A glutamate on an exposed strand, with a second one two residues along, marks the binding site on this DUF4279 domain-containing protein from Hymenobacter. The binder is a nanobody of 114 residues, and both chains are numbered sequentially, with no antibody scheme. Every structure and every effect on binding here is a computer prediction, not a measurement.

The target: MKNEIDVRLCFWEFEDLPPEAITEMLGVEPTKVMRQGEPRGPKGLRVWPYNGWVWEASADKSVPFEDQCTTVLDLLVAHRDAVLSFCHRCTPELSCALRVYVDNGESTPSVHLNTRYHALASEFNLSFDLDLYCMPNGEAQA

The starting nanobody: QVQLVESGGGLVQAEGSLRLSCLVSGDLFSTSSLGWYRQAPGKQREFVARINPKGMTAYADSVRGRFTISKDNSKKTLYLQMGSLQPEDTAVYYCRLRSDGDYWGQGTQVTVSS

Modelled complex:
């Protein structure tokens, strides 16, 4: 019942390069890759509608948002020219999923987007997405 | 079923402007990725611009700064505002909708004379 913070760098809907090219340009292995047209689901009856490349900033989901965000921004800056070569032709996204357990004794997680974030997001065509999951704290309702 | 109908193509002088429209039938408009592609004679079809359900846009380098993609969810219409047109922009322009399926319009001719 601990709160979880999952910050991800995502590139969506790229068409003119394979996901492996993003891996090579950024020098990190993605957490997940989606390939347009590949089967998905238990029977393979649906397909991915577009390409995706997803990299989680931290395996430890207790790391504060600001530290995970800094990890993503530092990666982008370290590979600035490579990112700029394709970022306007796809959908770059910094995604945050928060799983918050009500009344679990923890401080509510903080999400702060500072001026460095805003400057780099403008440069790299980077959008921000937040998914908030408000969870009951175990069997408190039983 | 999804149907896409382009309009607004035609003949225009260099440095001119055109606005393309794509009317989308069915229920997938607001939840799908929408885009414009073009194909010049003897060349492969190429990406021009895209707008996703969250309103995020992307552009080919050759058109960035000159073209603007937009949409109107209430009219189920995708737009491409084309400015500073050059002869190399001459092509058939196609509207595309991507969801679980991949849908294309019939295309509209844009011709830019020097």
């Amino acid at each position: 019942m601990k709160n979880e913070i999952d910050v991800r760098l995502c590139f969506w809907e790229f068409e003119d390069l394979p996901p492996e090219a993003i891996t090579e340009m950024l020098g990190v292995e993605p957490t997940k890759v989606m390939r347009q047209g590949e089967p998905r689901g238990p029977k393979g009856l649906r397909v991915w509608p577009y390409n995706g490349w997803v990299w989680e900033a931290s395996a430890d989901k207790s790391v504060p948002f600001e530290d995970q965000c800094t990890t993503v921004l530092d990666l982008l800056v370290a590979h600035r020219d490579a990112v700029l070569s394709f970022c306007h032709r796809c959908t770059p996204e910094l995604s945050c999923a928060l799983r918050v357990y009500v009344d679990n004794g923890e401080s509510t997680p903080s999400v702060h987007l500072n001026t460095r974030y805003h400057a780099l997001a403008s440069e790299f065509n980077l959008s921000f997405d937040l998914d908030l999951y408000c969870m009951p704290n175990g069997e408190a309702q039983a | 079923q999804v149907q896409l109908v382009e309009s607004g193509g035609g003949l225009v002088q260099a440095e001119g402007s055109l606005r393309l429209s794509c009317l989308v039938s069915g229920d997938l408009f607001s939840t799908s990725s929408l885009g414009w592609y073009r194909q010049a004679p003897g060349k492969q079809r190429e990406f021009v611009a895209r707008i996703n359900p969250k309103g995020m846009t992307a552009y080919a380098d050759s058109v960035r700064g000159r073209f603007t993609i937009s949409k109107d969810n209430s009219k189920k219409t995708l737009y491409l505002q084309m400015g500073s047109l050059q002869p190399e922009d001459t092509a058939v322009y196609y509207c595309r909708l991507r969801s679980d399926g991949d849908y294309w319009g019939q295309g509209t001719q844009v011709t830019v004379s020097s």

Each variant is made from, and compared with, the best design so far, the incumbent.

What happens if the binder's Arg50, in CDR2, becomes alanine? R50A is strongly disfavored by the calculation. Arginine forms a salt bridge with the target's Glu13, packs against it, and hydrogen-bonds to its backbone and to Thr91. A methyl group can do little of this, which probably explains why the variant cannot be placed reliably.

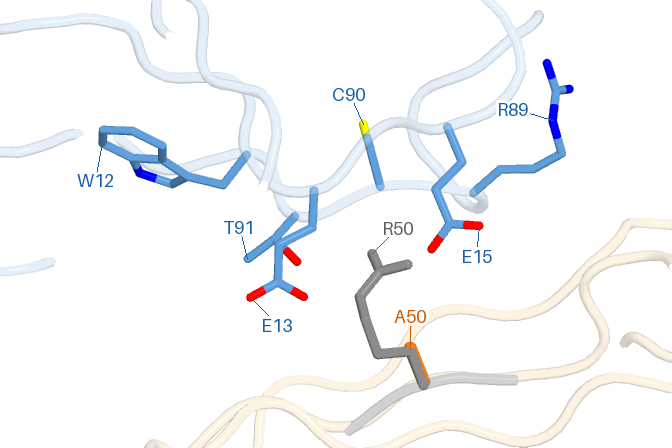
R50A overlaid on the earlier pose near the target's Glu13 and Thr91, with the old side chain gray, the new one orange and target residues blue. Here and below, any dashes link polar atoms that lie close in one sampled model; only those that persist from model to model count as bonds in the text.

What about two tyrosines, S33Y and R50Y? The predicted effect is strongly negative. The binder's Ser33, in CDR1, and Arg50 both hydrogen-bond to the target's Glu13, and with rings in their place no dependable complex emerges. Crowding and lost charge are plausible causes, though the two mutations cannot be separated.

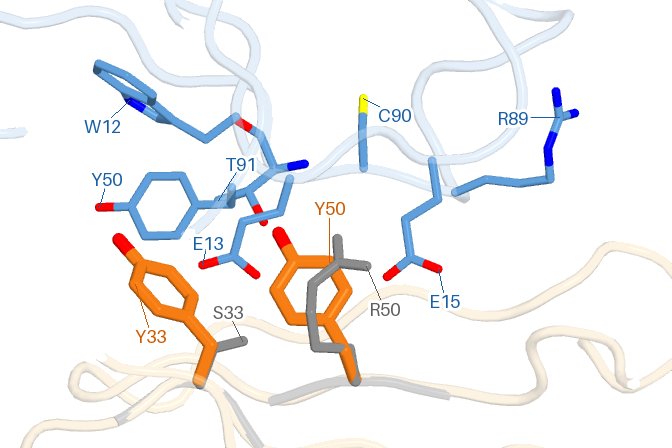
S33Y and R50Y overlaid on the earlier pose, with the target's Glu13, Glu15 and Tyr50.

How does R50H fare alongside A58M? The pair ranks far lower, and its binding mode is uncertain. Histidine is shorter than arginine and mostly neutral, while methionine adds bulk where the binder's Ala58 rests against the target's Arg89 and Cys90. Either could be responsible.

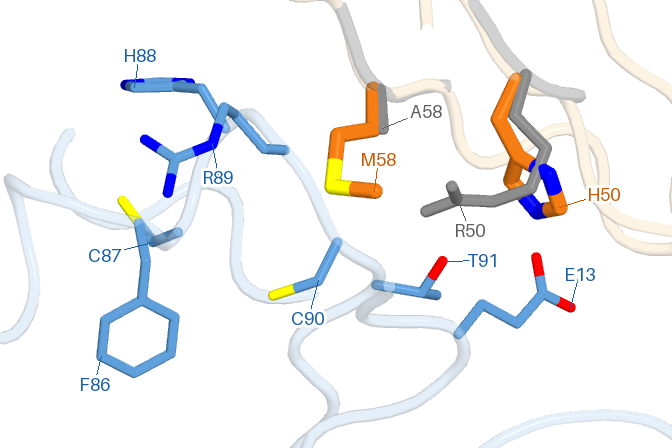
R50H and A58M overlaid on the earlier pose, with the target's Glu13, Arg89 and Cys90.

What follows from M56T in CDR2 with R98K in CDR3? Together they are predicted to improve binding greatly, and this variant becomes the incumbent. Met56 lay against the target's Thr91 and Ser127; threonine keeps only Thr91. Arg98 paired with the target's Glu15; lysine instead lies along its Pro49 and Tyr50.

The neighbors adjust too. The binder's Arg50 gives up its Glu13 salt bridge and Thr91 hydrogen bond but now leans on the target's Tyr50, while the binder's Asn52 packs against and hydrogen-bonds to Glu13. The gain may come from this resettling, and neither mutation can be credited alone.

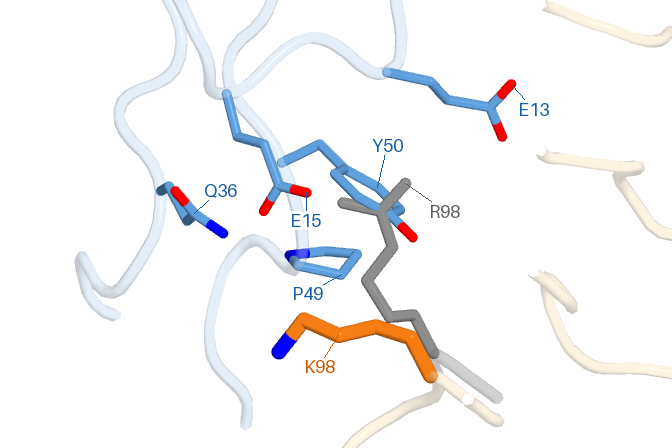
R98K with the target's Glu15, Pro49 and Tyr50.

Does removing one hydroxyl in CDR2, through Y59F, matter? This variant ranks far below the incumbent. The backbone hydrogen bond from position 59 to the target's His88 survives, but the binder's Asp61 loses its salt bridge to the target's Arg89. The hydroxyl may help hold this stretch in position.

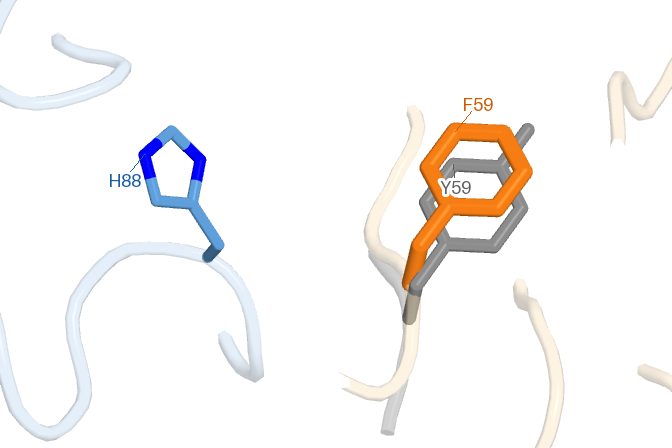
Y59F beside the target's His88.

And a second arginine-to-lysine mutation in CDR3, R96K? It is predicted to impair binding severely. Arg96 forms a salt bridge with the target's Glu15, and with lysine the complex is no longer modelled with confidence. Since the charge is unchanged, arginine's reach and its flat, multiply hydrogen-bonding tip are probably what count.

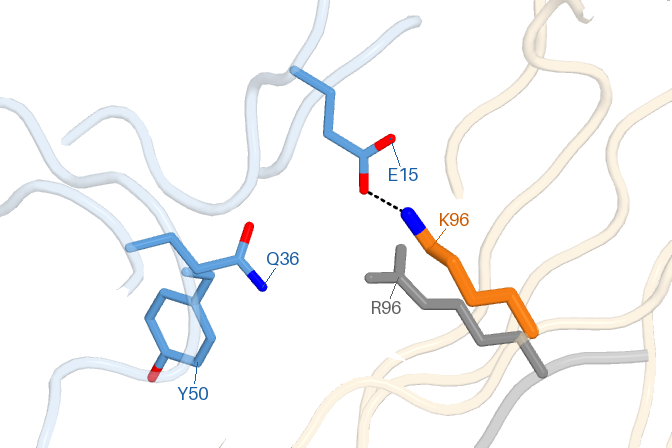
R96K with the target's Glu15, Gln36 and Tyr50.

What if one aspartate is added and another removed, with S33D and D100S? The calculation heavily disfavors the pair and finds no trustworthy placement. In the incumbent, Ser33 packs against and hydrogen-bonds to the target's Tyr50, and Asp100 in CDR3 forms a salt bridge with its Arg46. The variant brings negative charge toward the target's glutamates and removes it beside an arginine, and either could be costly.

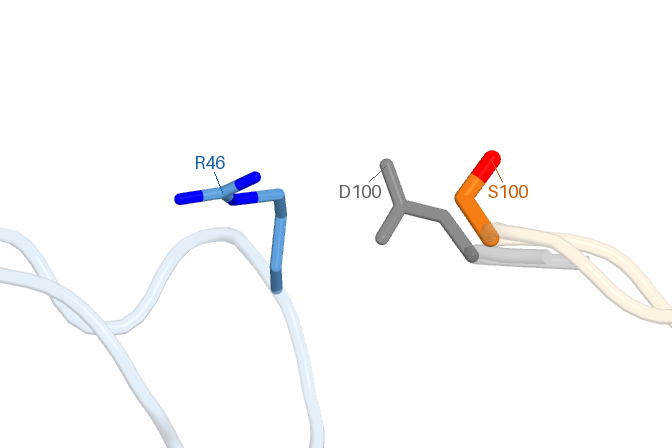
D100S beside the target's Arg46.

Where do K54R and T57V, both in CDR2, leave the design? They rank much lower. Lys54 pairs with the target's Asp129, and arginine reaches Glu93 as well. Thr57 grazes the target's Cys90 and Asn125, valine only Asn125. Meanwhile the binder's Asp61 again parts from Arg89. A new salt bridge therefore does not guarantee a better prediction, although we cannot say which mutation is at fault.

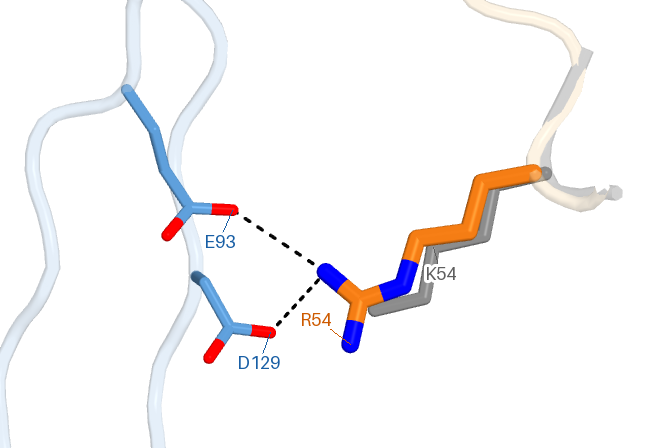
K54R with the target's Glu93 and Asp129.

How does N52L, in the same loop, compare? Its predicted effect is negative and large, and the pose becomes unreliable. Asn52 packs against the target's Glu13 and hydrogen-bonds to it. Leucine is similar in shape but has no polar group, so it would probably leave that carboxylate covered and short of a partner.

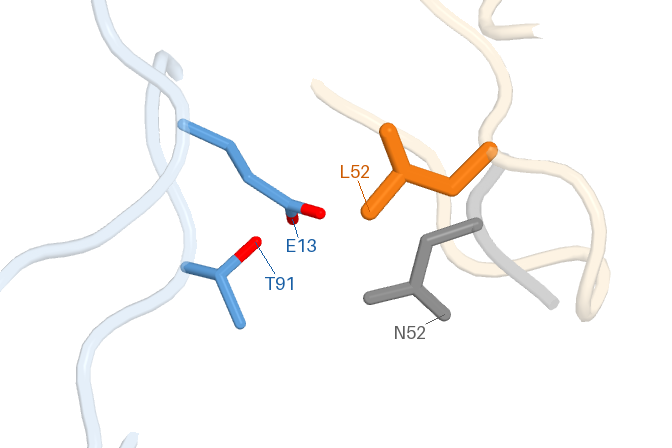
N52L with the target's Glu13 and Thr91.

What comes of combining Y59F with D100L? The variant falls far down the ranking, with no well-defined complex. The incumbent's backbone bond to the target's His88 and salt bridge to its Arg46 are both at stake, and leucine cannot form the latter. Because Y59F is already strongly disfavored alone, this says little about D100L itself.

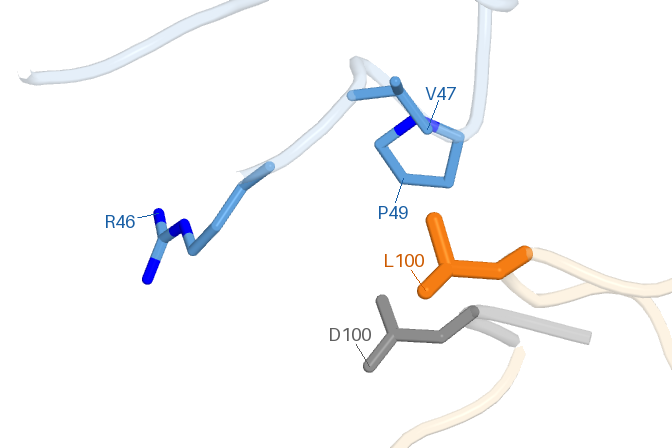
D100L with the target's Arg46, Val47 and Pro49.

What does S99D do in CDR3? It is favored by the calculation and joins M56T and R98K in a new incumbent. Serine and aspartate both merely brush the target's Pro49, so the contacts do not explain the gain. The added negative charge may suit a neighborhood that includes the target's Arg46, or it may steady the loop.

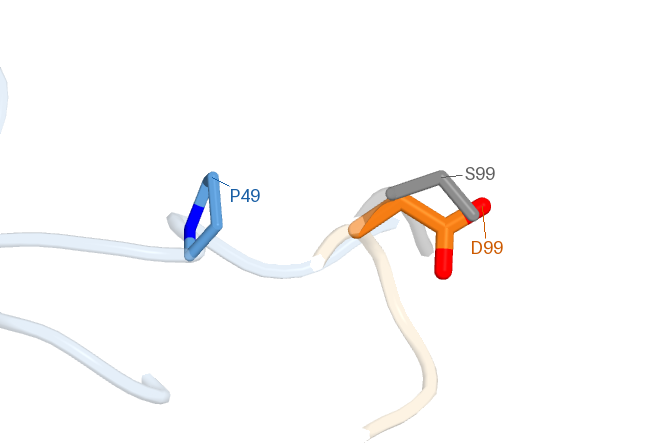
S99D beside the target's Pro49.

Suppose the same position takes tyrosine, D99Y? Binding is predicted to suffer badly. Aspartate has only a glancing contact with the target's Pro49, yet with tyrosine the nanobody finds no convincing position. Perhaps the ring is too large, or the charge is missed.

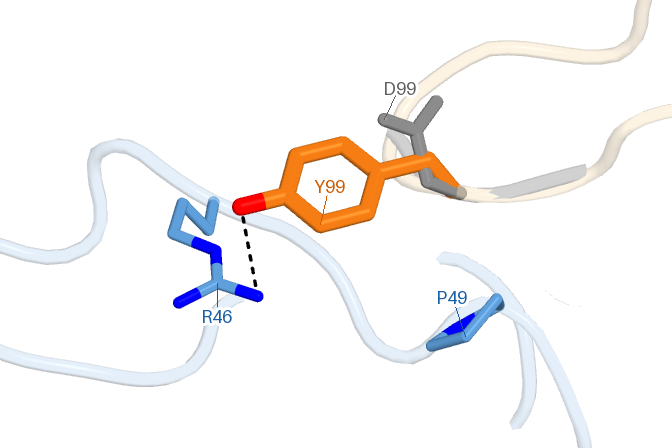
D99Y with the target's Arg46 and Pro49.

And reversing a charge, with R50E? The calculation is strongly against it and leaves the pose in doubt. The binder's Arg50 now hydrogen-bonds to the backbones of the target's Glu13 and Arg89 and packs against Glu13 and Tyr50. Glutamate cannot donate such bonds and is likely repelled by the target's acids.

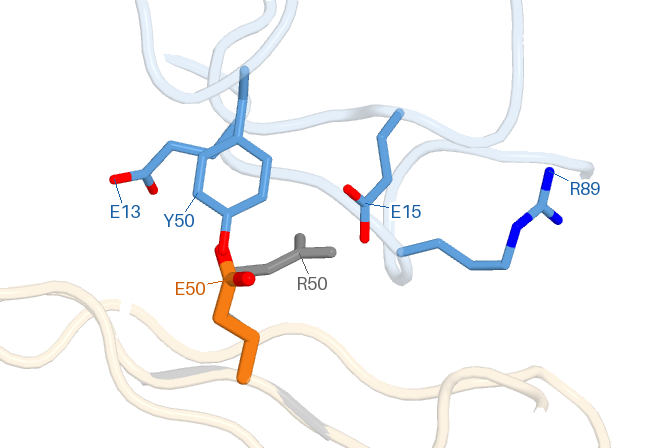
R50E overlaid on the earlier pose, with the target's Glu13, Glu15, Tyr50 and Arg89.

What of T56N, back in CDR2? The predicted effect is positive, and the mutation is carried forward. Asparagine packs against the target's Thr91 just as threonine did, so the contacts offer no clear reason. Its amide may simply sit more comfortably on this polar surface.

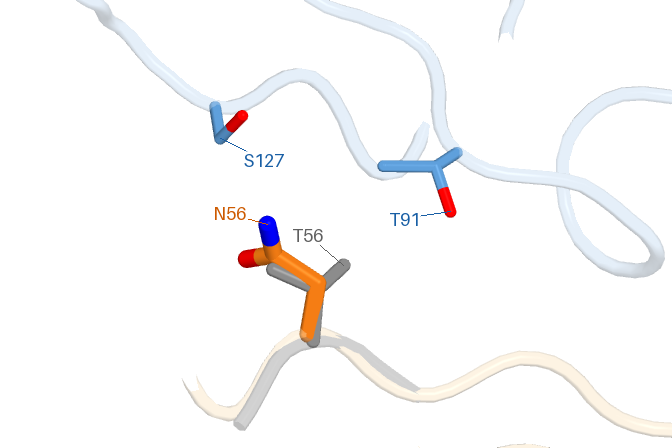
T56N with the target's Thr91 and Ser127.

How do R50K and Y59D perform together? They rank far beneath the incumbent. Lysine keeps the bonds to the backbones of the target's Glu13 and Arg89, and still packs against Glu13, but loses the target's Tyr50. Aspartate keeps the backbone bond to His88, yet the Asp61 salt bridge to Arg89 disappears, as it did with Y59F. Either loss could contribute.

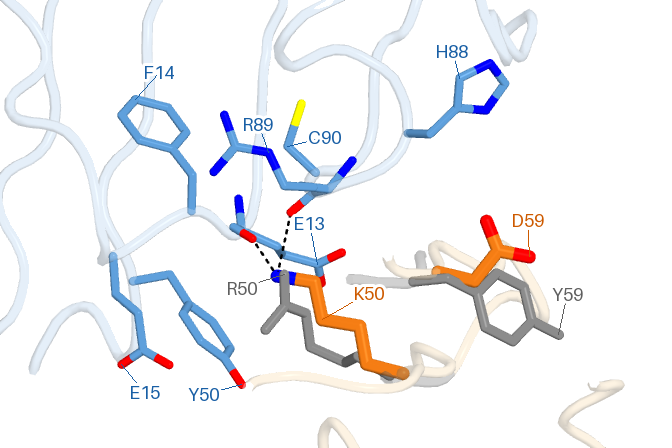
R50K and Y59D with the target's Glu13, Tyr50, His88 and Arg89.

What about glutamine in CDR3, D99Q? It is predicted to impair binding substantially. Glutamine skims the target's Pro49 as aspartate did, but the binder's Asp61 loses Arg89, a distant change that the local contacts do not explain. Across serine, aspartate, tyrosine and glutamine, position 99 appears to prefer a short side chain, ideally a negative one.

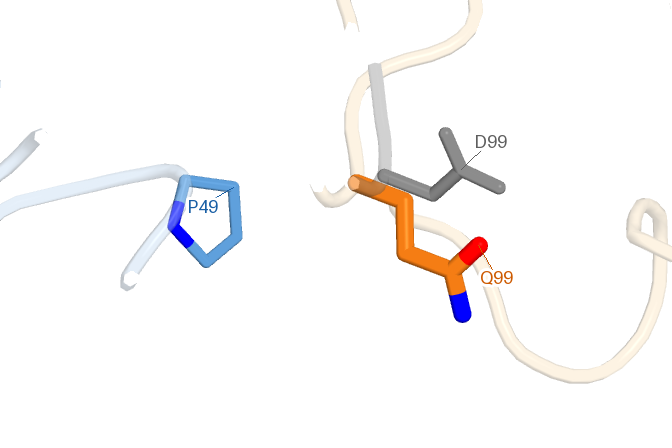
D99Q beside the target's Pro49.

The best design overall thus differs from the start by M56N, R98K and S99D. It ranks far higher, and its interface is predicted with confidence.

Its sequence: QVQLVESGGGLVQAEGSLRLSCLVSGDLFSTSSLGWYRQAPGKQREFVARINPKGNTAYADSVRGRFTISKDNSKKTLYLQMGSLQPEDTAVYYCRLKDDGDYWGQGTQVTVSS

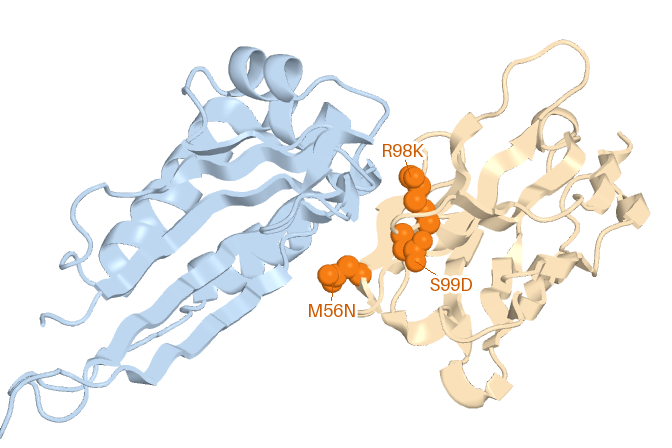
The final complex, with the target pale blue, the binder pale orange and the side chains that differ from the start as orange spheres.

What, then, does this target want? The predictions favor polar and positive partners for its two glutamates: the binder's Arg50 and Asn52 at Glu13, and Arg96 and Tyr37 at Glu15. The target's Tyr50 is met by Ser33, Arg50 and Lys98. Along its His88 to Thr91 stretch, the favored design offers a small Ala58, a polar Asn56, Tyr59 with its hydroxyl, Arg64 against His88 and Asp61 paired with Arg89. At the edges, Lys54 pairs with the target's Asp129, Asp100 rests on its Arg46, and position 99 does best as aspartate.

The predictions argue against replacing the binder's Arg50, Arg96 or Tyr59, even with close relatives, against a hydrophobic residue at 52, and against long or bulky side chains at 99. The salt bridge from Asp61 to the target's Arg89 is also worth watching, since every variant seen to lose it ranks far lower.